# Mutating a minibinder against a HigA family antidote protein

The target is an addiction module antidote protein of the HigA family, from Pseudomonadota.

Target sequence: MTMYNPPHPGEALRLDVLPALGISLDALAAHLGYSARRLRQVVNCHAPIRAALAHRLELAGLGTARQYLAEQQAWSLWQARQRPHLPIAPLYQSSFTRPAR

Starting binder sequence: MELTPEERERRRRLAREAFERYEKIVDRLEELARRVLEMDPEELREQMTRLRREAFAAYRERMELLAPA

Modelled complex:
Amino acid sequence: MTMYNPPHPGEALRLDVLPALGISLDALAAHLGYSARRLRQVVNCHAPIRAALAHRLELAGLGTARQYLAEQQAWSLWQARQRPHLPIAPLYQSSFTRPAR
Amino acid sequence: MELTPEERERRRRLAREAFERYEKIVDRLEELARRVLEMDPEELREQMTRLRREAFAAYRERMELLAPA
Repeated sequence: MTMYNPPHPGEALRLDVLPALGISLDALAAHLGYSARRLRQVVNCHAPIRAALAHRLELAGLGTARQYLAEQQAWSLWQARQRPHLPIAPLYQSSFTRPAR
Repeated sequence: MELTPEERERRRRLAREAFERYEKIVDRLEELARRVLEMDPEELREQMTRLRREAFAAYRERMELLAPA
């Protein structure tokens, strides 16, 4: 079965950002003041983009933190759905949207 | 070459317009991200990949219009 996950935000860095800049991953990491090792894990889609990296990418003019975190949110939620777990029943309780009972 | 004041203002206006398109694309990305568990995964991946590329193009256009000559 074909994998249907949303794109990891590291794909944007690998396929769009780095090629457009024409620089190496190590050069980008140096410019951002970010660990090249950590950045490589993100670019290879093995680690999430967290707020610190997203903010540095925004300051560098490579997109907004908002954009990167939105992509990360979609990927992370889809991954969580794929993990097996025991059934979880809702803990819903609300008296404000229903007639009194 | 140096830009006239009018050419500089035109580039700033075009950059602003490109950023507005970019922001609308990001709004759409956030909407899809909030509904990722409710959509067909294949369609979701296709839409998000297309929007990512469109967003990058619009953001790059903005940055190029703002860059020094």

Every structure and every effect on binding described here is computed, not measured.

## The target's acidic patch and the binder's two helices

What does R52K do on the binder's second helix?

The mutation is computed to be unfavorable, and the starting design remains the running best. Arg52 forms salt bridges with target Glu11 and Asp16. Lys52 loses them, lying against target Pro7 and Glu71 and hydrogen bonding to the His8 backbone. Positive charge alone is apparently no substitute for arginine's reach and broad tip.

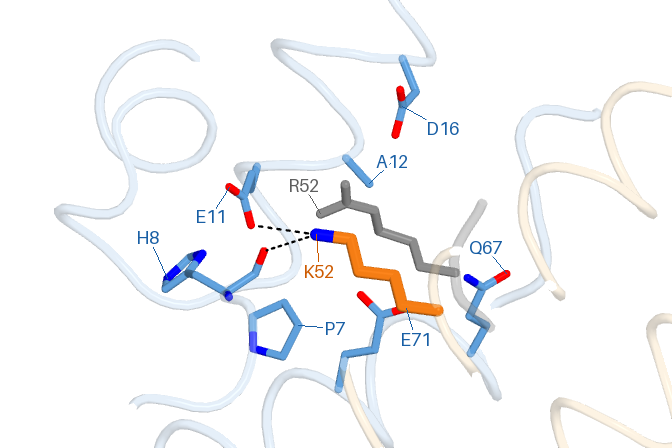
R52K near target Pro7, His8, Glu11, Asp16 and Glu71, with the old side chain gray, the new one orange and target residues blue. Dashes in these pictures mark polar contacts in a single prediction; the discussion ignores those that don't recur across predictions.

How do V26E, E42F and F56I fare together?

They are computed to be strongly unfavorable and are dropped. Originally, first-helix Val26 meets target Arg66 and Gln67, while second-helix Glu42 meets target Tyr4 and Phe56 covers target Asp16, Val17 and Ala20. The mutant cannot be placed reliably. Charging a nonpolar contact or removing an aromatic ring could be responsible.

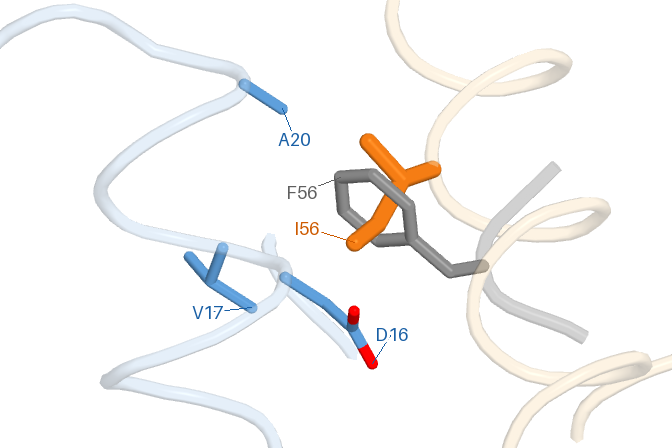
F56I beside target Asp16, Val17 and Ala20.

What comes of a tryptophan on each helix, V36W and R45W?

This pair is computed to be unfavorable and is not kept. Val36 fits against target Ala74, Leu77 and Trp78, and Arg45 bonds to target Glu11 and the Asn5 backbone. The mutant's position is uncertain, but tryptophan may crowd the first site and cannot form a salt bridge at the second.

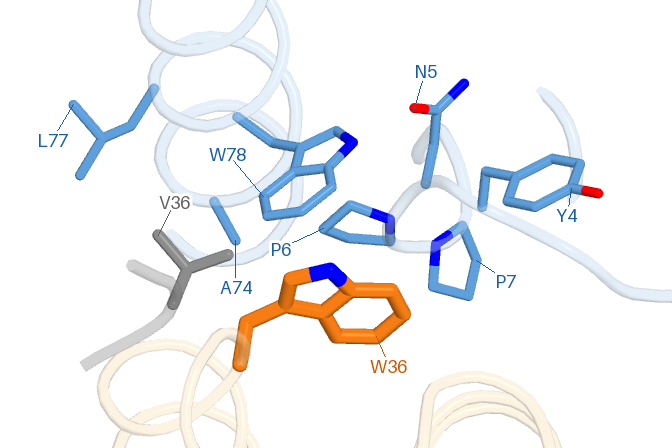
V36W with target Pro6, Ala74, Leu77 and Trp78.

How does the first helix take L29G with L37I?

The result is computed to be strongly unfavorable, so both leucines stay. Leu29 only grazes target Gln67, while Leu37 meets target Arg81 through side chain and backbone. No dependable bound structure emerges. Flexible glycine and branched isoleucine both suit helices less than leucine does, so the fold itself may suffer.

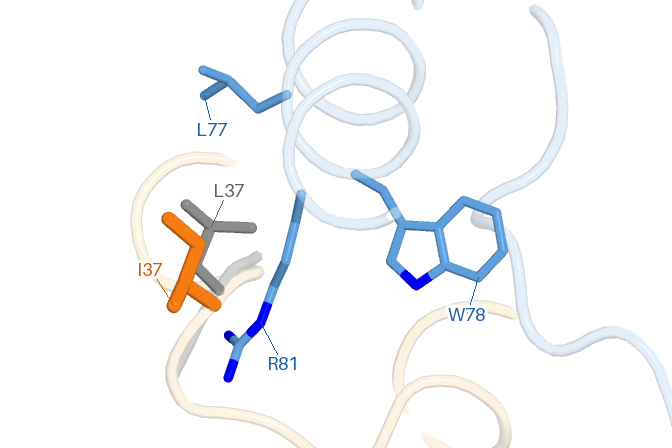
L37I laid onto the earlier design's pose, near target Leu77, Trp78 and Arg81.

What if V36L accompanies R52E?

Computed to be strongly unfavorable, this mutant is discarded. Its contacts cannot be determined, but glutamate would probably be repelled by target Glu11 and Asp16, the partners of Arg52. A larger residue in Val36's place against target Ala74 and Leu77 may add to the cost.

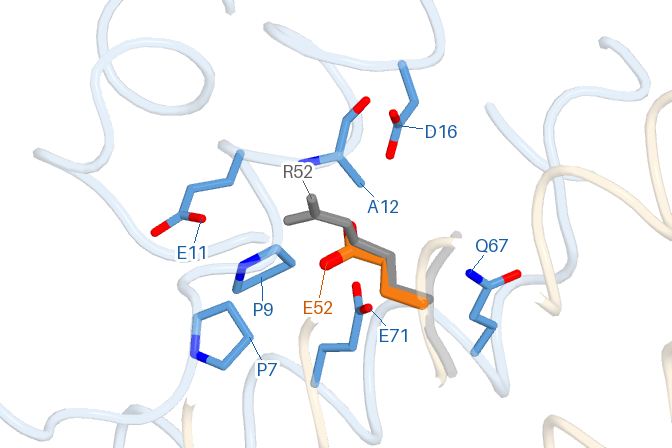
R52E superimposed on the earlier design's pose, near target Glu11, Asp16 and Glu71.

Where does D27E with R52N leave the design?

The pair is computed to be about neutral, and the running best is unchanged. First-helix Asp27 has a salt bridge with target Arg66 that Glu27 loses. Asn52 trades arginine's salt bridges for hydrogen bonds to target Gln67 and Glu71, while binder Phe56 leaves target Ala20 and gains Ala12, Gln67 and Tyr68. These new contacts plausibly offset the losses.

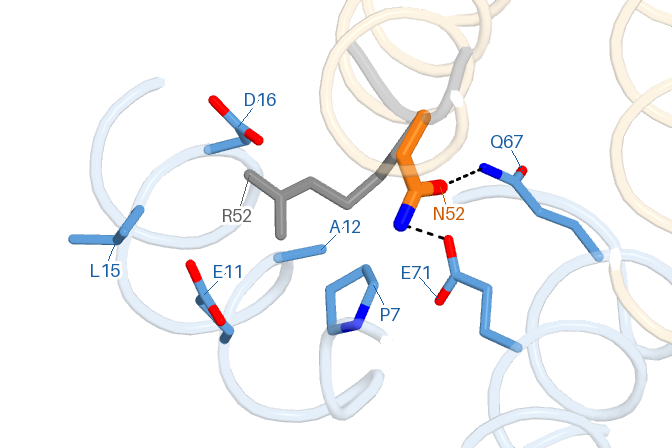
R52N among target Glu11, Asp16, Gln67 and Glu71.

What is the effect of A33E alone?

It is computed to be strongly unfavorable, and alanine stays. On the first helix, Ala33 rests against target Ala74, and the mutant has no trustworthy placement. Facing alanines let helices approach closely, which probably leaves too little room or water for a charged side chain.

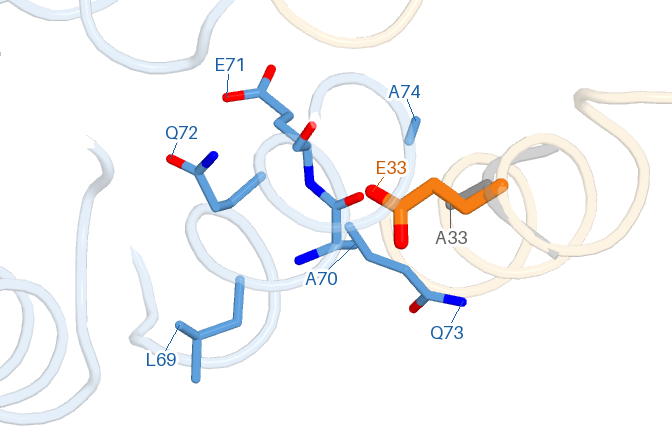
A33E laid onto the earlier design's pose, by target Ala70, Gln73 and Ala74.

## Target Gln67 and the loops around Pro7 and Gly63

How does a mutant with L29M and L44A compare?

It is computed to be favorable and becomes the running best. Met29 settles against target Gln67, which leucine only brushed, while second-helix Ala44 gives up leucine's contact with target Pro6. Binder Arg52 also gains a salt bridge to target Glu71. Flexible methionine may fit this surface better, though neither mutation is tested alone.

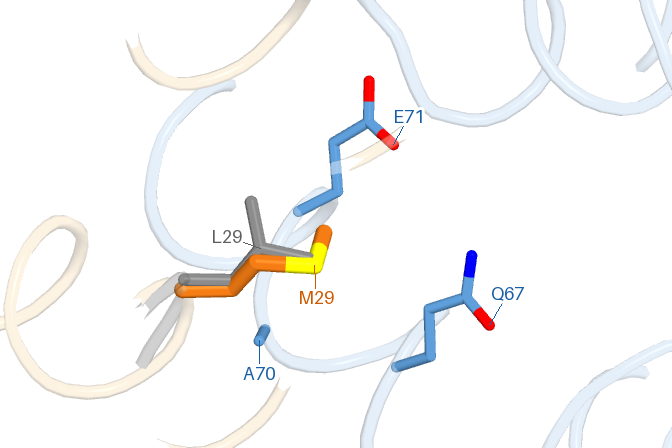
L29M beside target Gln67, Ala70 and Glu71.

What follows from T49V and M63Q on the second helix?

Together they are computed to be favorable, and both are carried forward. Val49 sits against target Pro7, which threonine scarcely reached. Gln63 has no stable target contact, but Met63 was by now only skimming target Gly61. A nonpolar group against proline and a polar one facing water could each help.

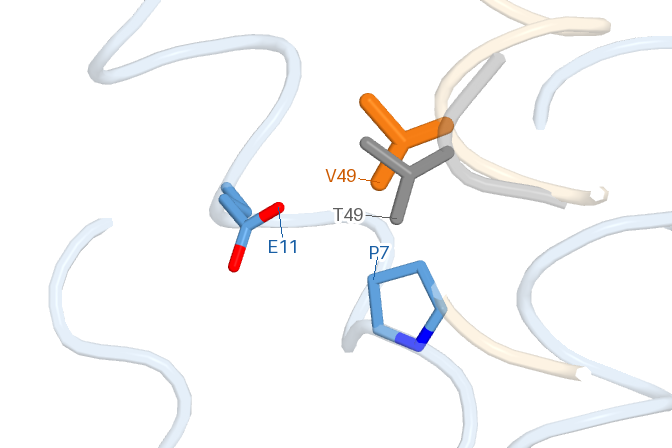
T49V with target Pro7 and Glu11.

What does removing a hydroxyl through Y59F do?

This mutation is computed to be favorable and joins the running best. Tyr59, on the second helix, touches target Gly63, whereas Phe59 covers Gly61 as well. Glycines leave the backbone exposed, and a plain ring may lie there more easily without a hydroxyl to keep hydrated.

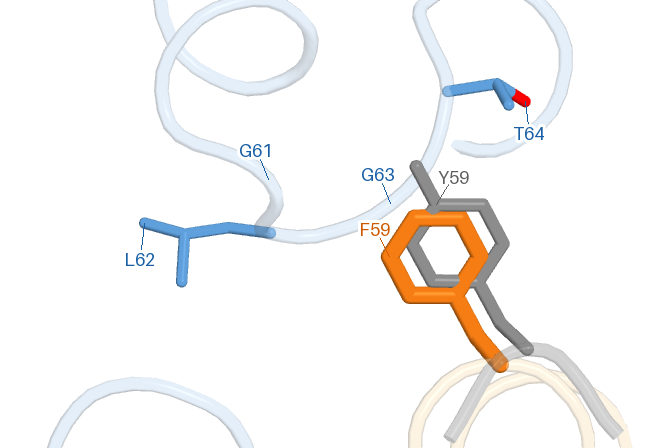
Y59F by target Gly61, Leu62, Gly63 and Thr64.

And E42L combined with R45M?

The combination is computed to be strongly unfavorable and is set aside. Glu42 now hardly reaches target Asn5, but Arg45 runs along target Met3, Asn5 and Pro7, bonding to the Tyr4 backbone and Glu11. The mutant's binding geometry is unresolved. Methionine can make neither of those bonds, so R45M is the likelier cause.

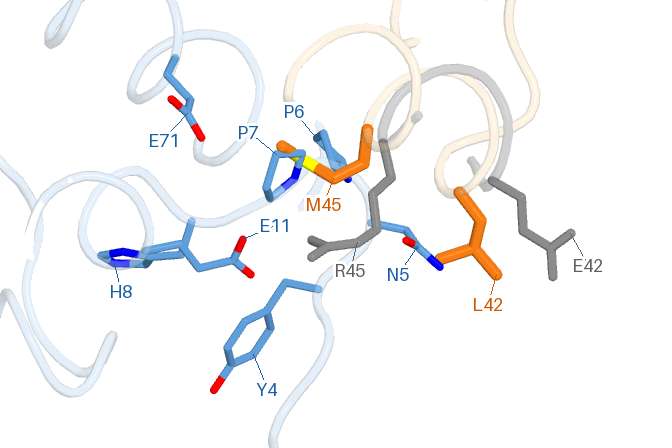
R45M and E42L laid onto the earlier design's pose, near target Tyr4, Asn5, Pro7 and Glu11.

What happens with M29L, V36A and F59H?

The trio is computed to be strongly unfavorable, and none is retained. Ala36 loses valine's hold on target Pro6, Ala74 and Leu77, and binder residue 29 shifts from target Gln67 to Ala70 and Glu71. His59 still covers the same glycines. Binder Leu37 also loses its hydrogen bond to target Arg81, and binder Pro41 leaves target Trp78, suggesting that this end of the interface loosens.

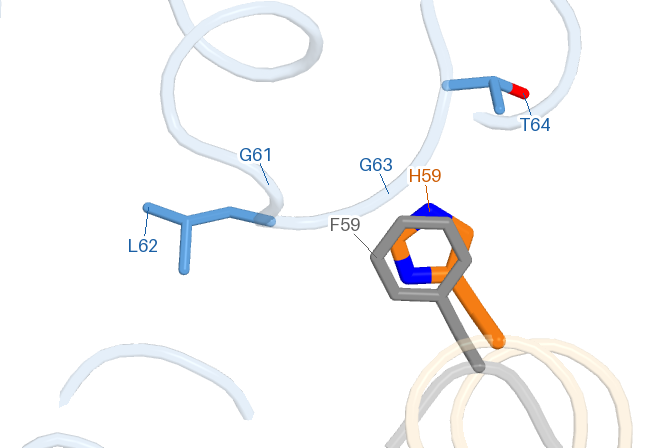
F59H beside target Gly61, Leu62, Gly63 and Thr64.

How does the second helix respond to A44M, R53K and A55L?

This mutant is computed to be strongly unfavorable and is dropped. Each position turns a marginal contact into a fuller one: Met44 with target Pro6, Lys53 in a salt bridge with target Asp16, and Leu55 with target Gln67. Meanwhile, binder Tyr22 loses its hydrogen bonds to target Thr64 and Gln67. Added bulk may disturb the fit, but the contacts do not clearly explain so large a loss.

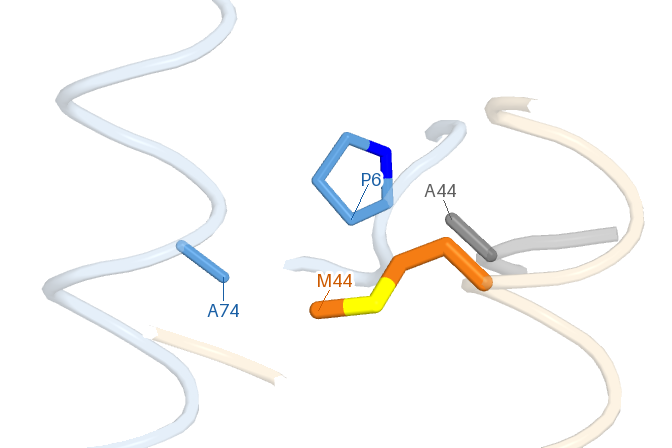
A44M with target Pro6 and Ala74.

## The interface edges and the target helix around Ala74

What do Y22T, E23L and E42R do as a group?

The group is computed to be favorable, making a new running best. Arg42 lies against target Tyr4 and hydrogen bonds to it, where glutamate made little contact. On the first helix, Thr22 gives up tyrosine's hydrogen bonds to target Thr64 and Gln67, and residue 23 still only grazes target Arg66. Arg42 may supply the gain, and Tyr22's bonds appear dispensable in this combination.

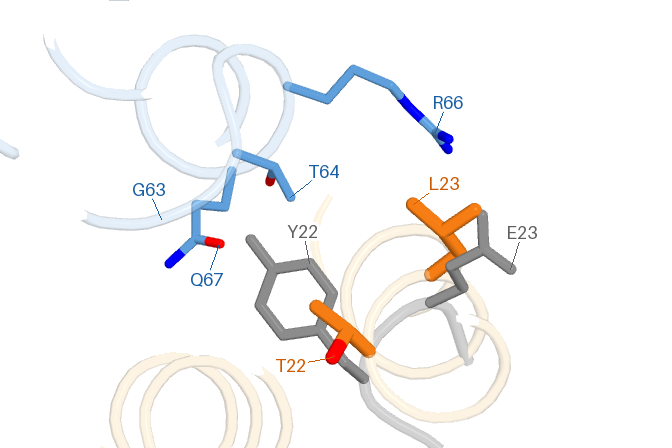
Y22T and E23L near target Thr64, Arg66 and Gln67.

What about P41L, at the start of the second helix?

On its own it is computed to be strongly unfavorable, so proline remains. Pro41 leans on target Trp78, and the mutant finds no convincing bound arrangement. Proline's compact ring suits an aromatic face and may also fix the turn between the binder's helices.

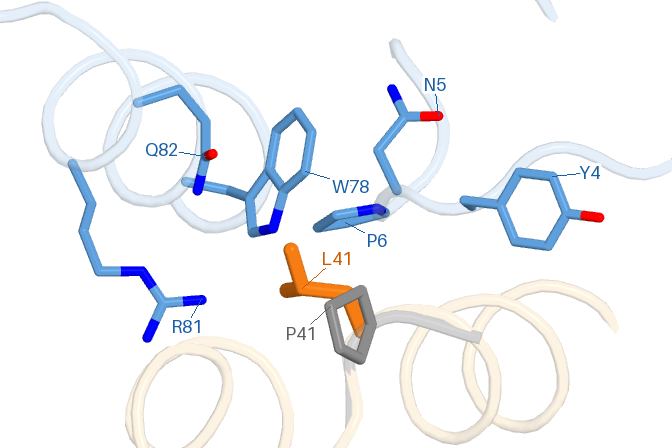
P41L superimposed on the earlier design's pose, near target Tyr4, Pro6 and Trp78.

How do V26W and A33V fare on the first helix?

They are computed to be strongly unfavorable and are left behind. Val26 nestles against target Arg66 and Gln67, and Ala33 against target Gln73 and Ala74. The new contacts are uncertain, but either larger side chain could hold the binder away from the target helix.

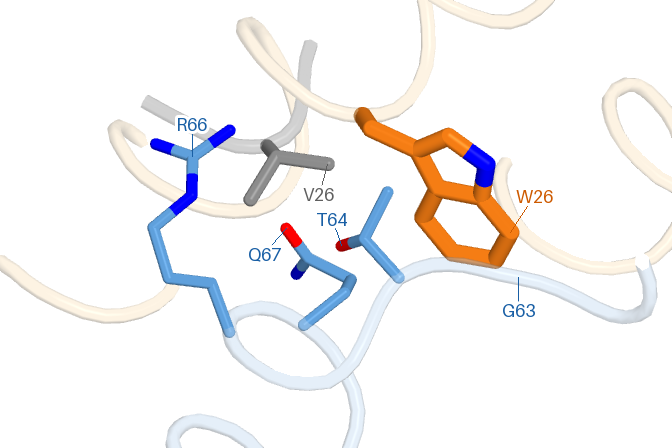
V26W by target Thr64, Arg66 and Gln67.

What results from M29H with R53M?

The pair is computed to be strongly unfavorable and is not adopted. In the running best, Arg53 has a salt bridge to target Asp16, which methionine cannot keep. Binder residue 29 moves from target Gln67 toward Ala70, while binder Ala33 loses target Gln73 and Ala74. Both the missing charge and a shifted first helix may matter.

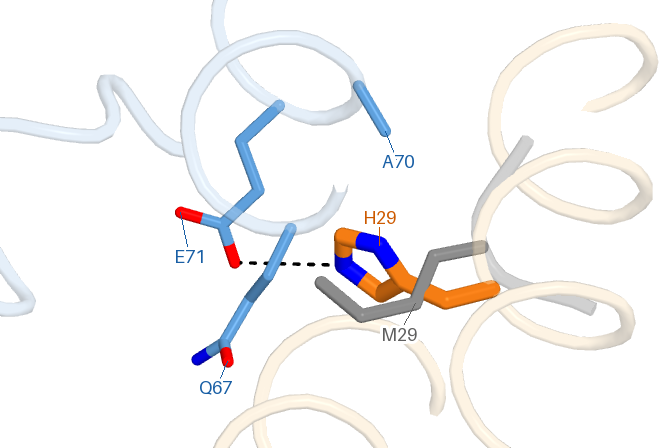
M29H with target Gln67, Ala70 and Glu71.

How does A33M with R42F compare?

Computed to be strongly unfavorable, it leaves the running best in place. Met33 still meets target Gln73 and Ala74, and Phe42 still meets target Tyr4, though without arginine's hydrogen bond. That lost bond and crowding at binder position 33 are plausible causes, but the contacts change little for such a large effect.

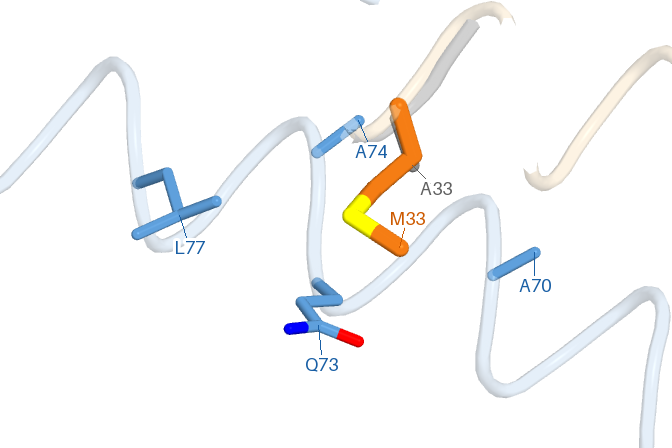
A33M among target Ala70, Gln73, Ala74 and Leu77.

## The whole interface

The best design overall carries Y22T, E23L, L29M, E42R, L44A, T49V, Y59F and M63Q. Together these are computed to be strongly favorable relative to the start, and the interface is predicted with confidence.

Final binder sequence: MELTPEERERRRRLAREAFERTLKIVDRMEELARRVLEMDPREAREQMVRLRREAFAAFRERQELLAPA

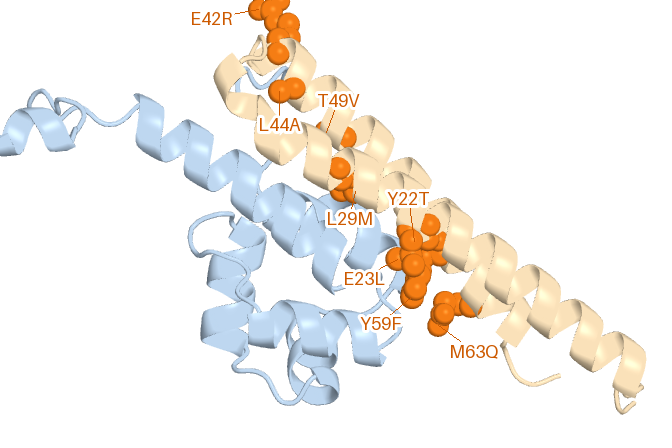
The final complex, with the target pale blue, the binder pale orange and side chains that differ from the start as orange spheres.

What does this target want from a binder?

The predictions favor arginines along the binder's second helix. Arg45, Arg52 and Arg53 meet the target's acidic Glu11, Asp16 and Glu71, and Arg42 bonds to target Tyr4. Hydrogen-bond geometry seems to matter as well as charge, since lysine at binder position 52 is unfavorable while asparagine is tolerated alongside D27E.

They also favor nonpolar side chains of fitting size. Binder Val26, Met29, Ala33, Val36 and Leu37 follow the target helix from Arg66 to Arg81, with binder Asp27 and Glu30 pairing with target Arg66. Binder Pro41 suits target Trp78, Val49 suits target Pro7, and the rings of Phe56 and Phe59 cover the target surface around Val17 and Gly63.

The clearest changes to avoid, each tested alone, are A33E, P41L and R52K. Less directly, the combined mutants argue against extra bulk at binder positions 26 and 33, resizing Val36, glycine at 29, a negative charge at 52, and nonpolar replacements for the interface arginines.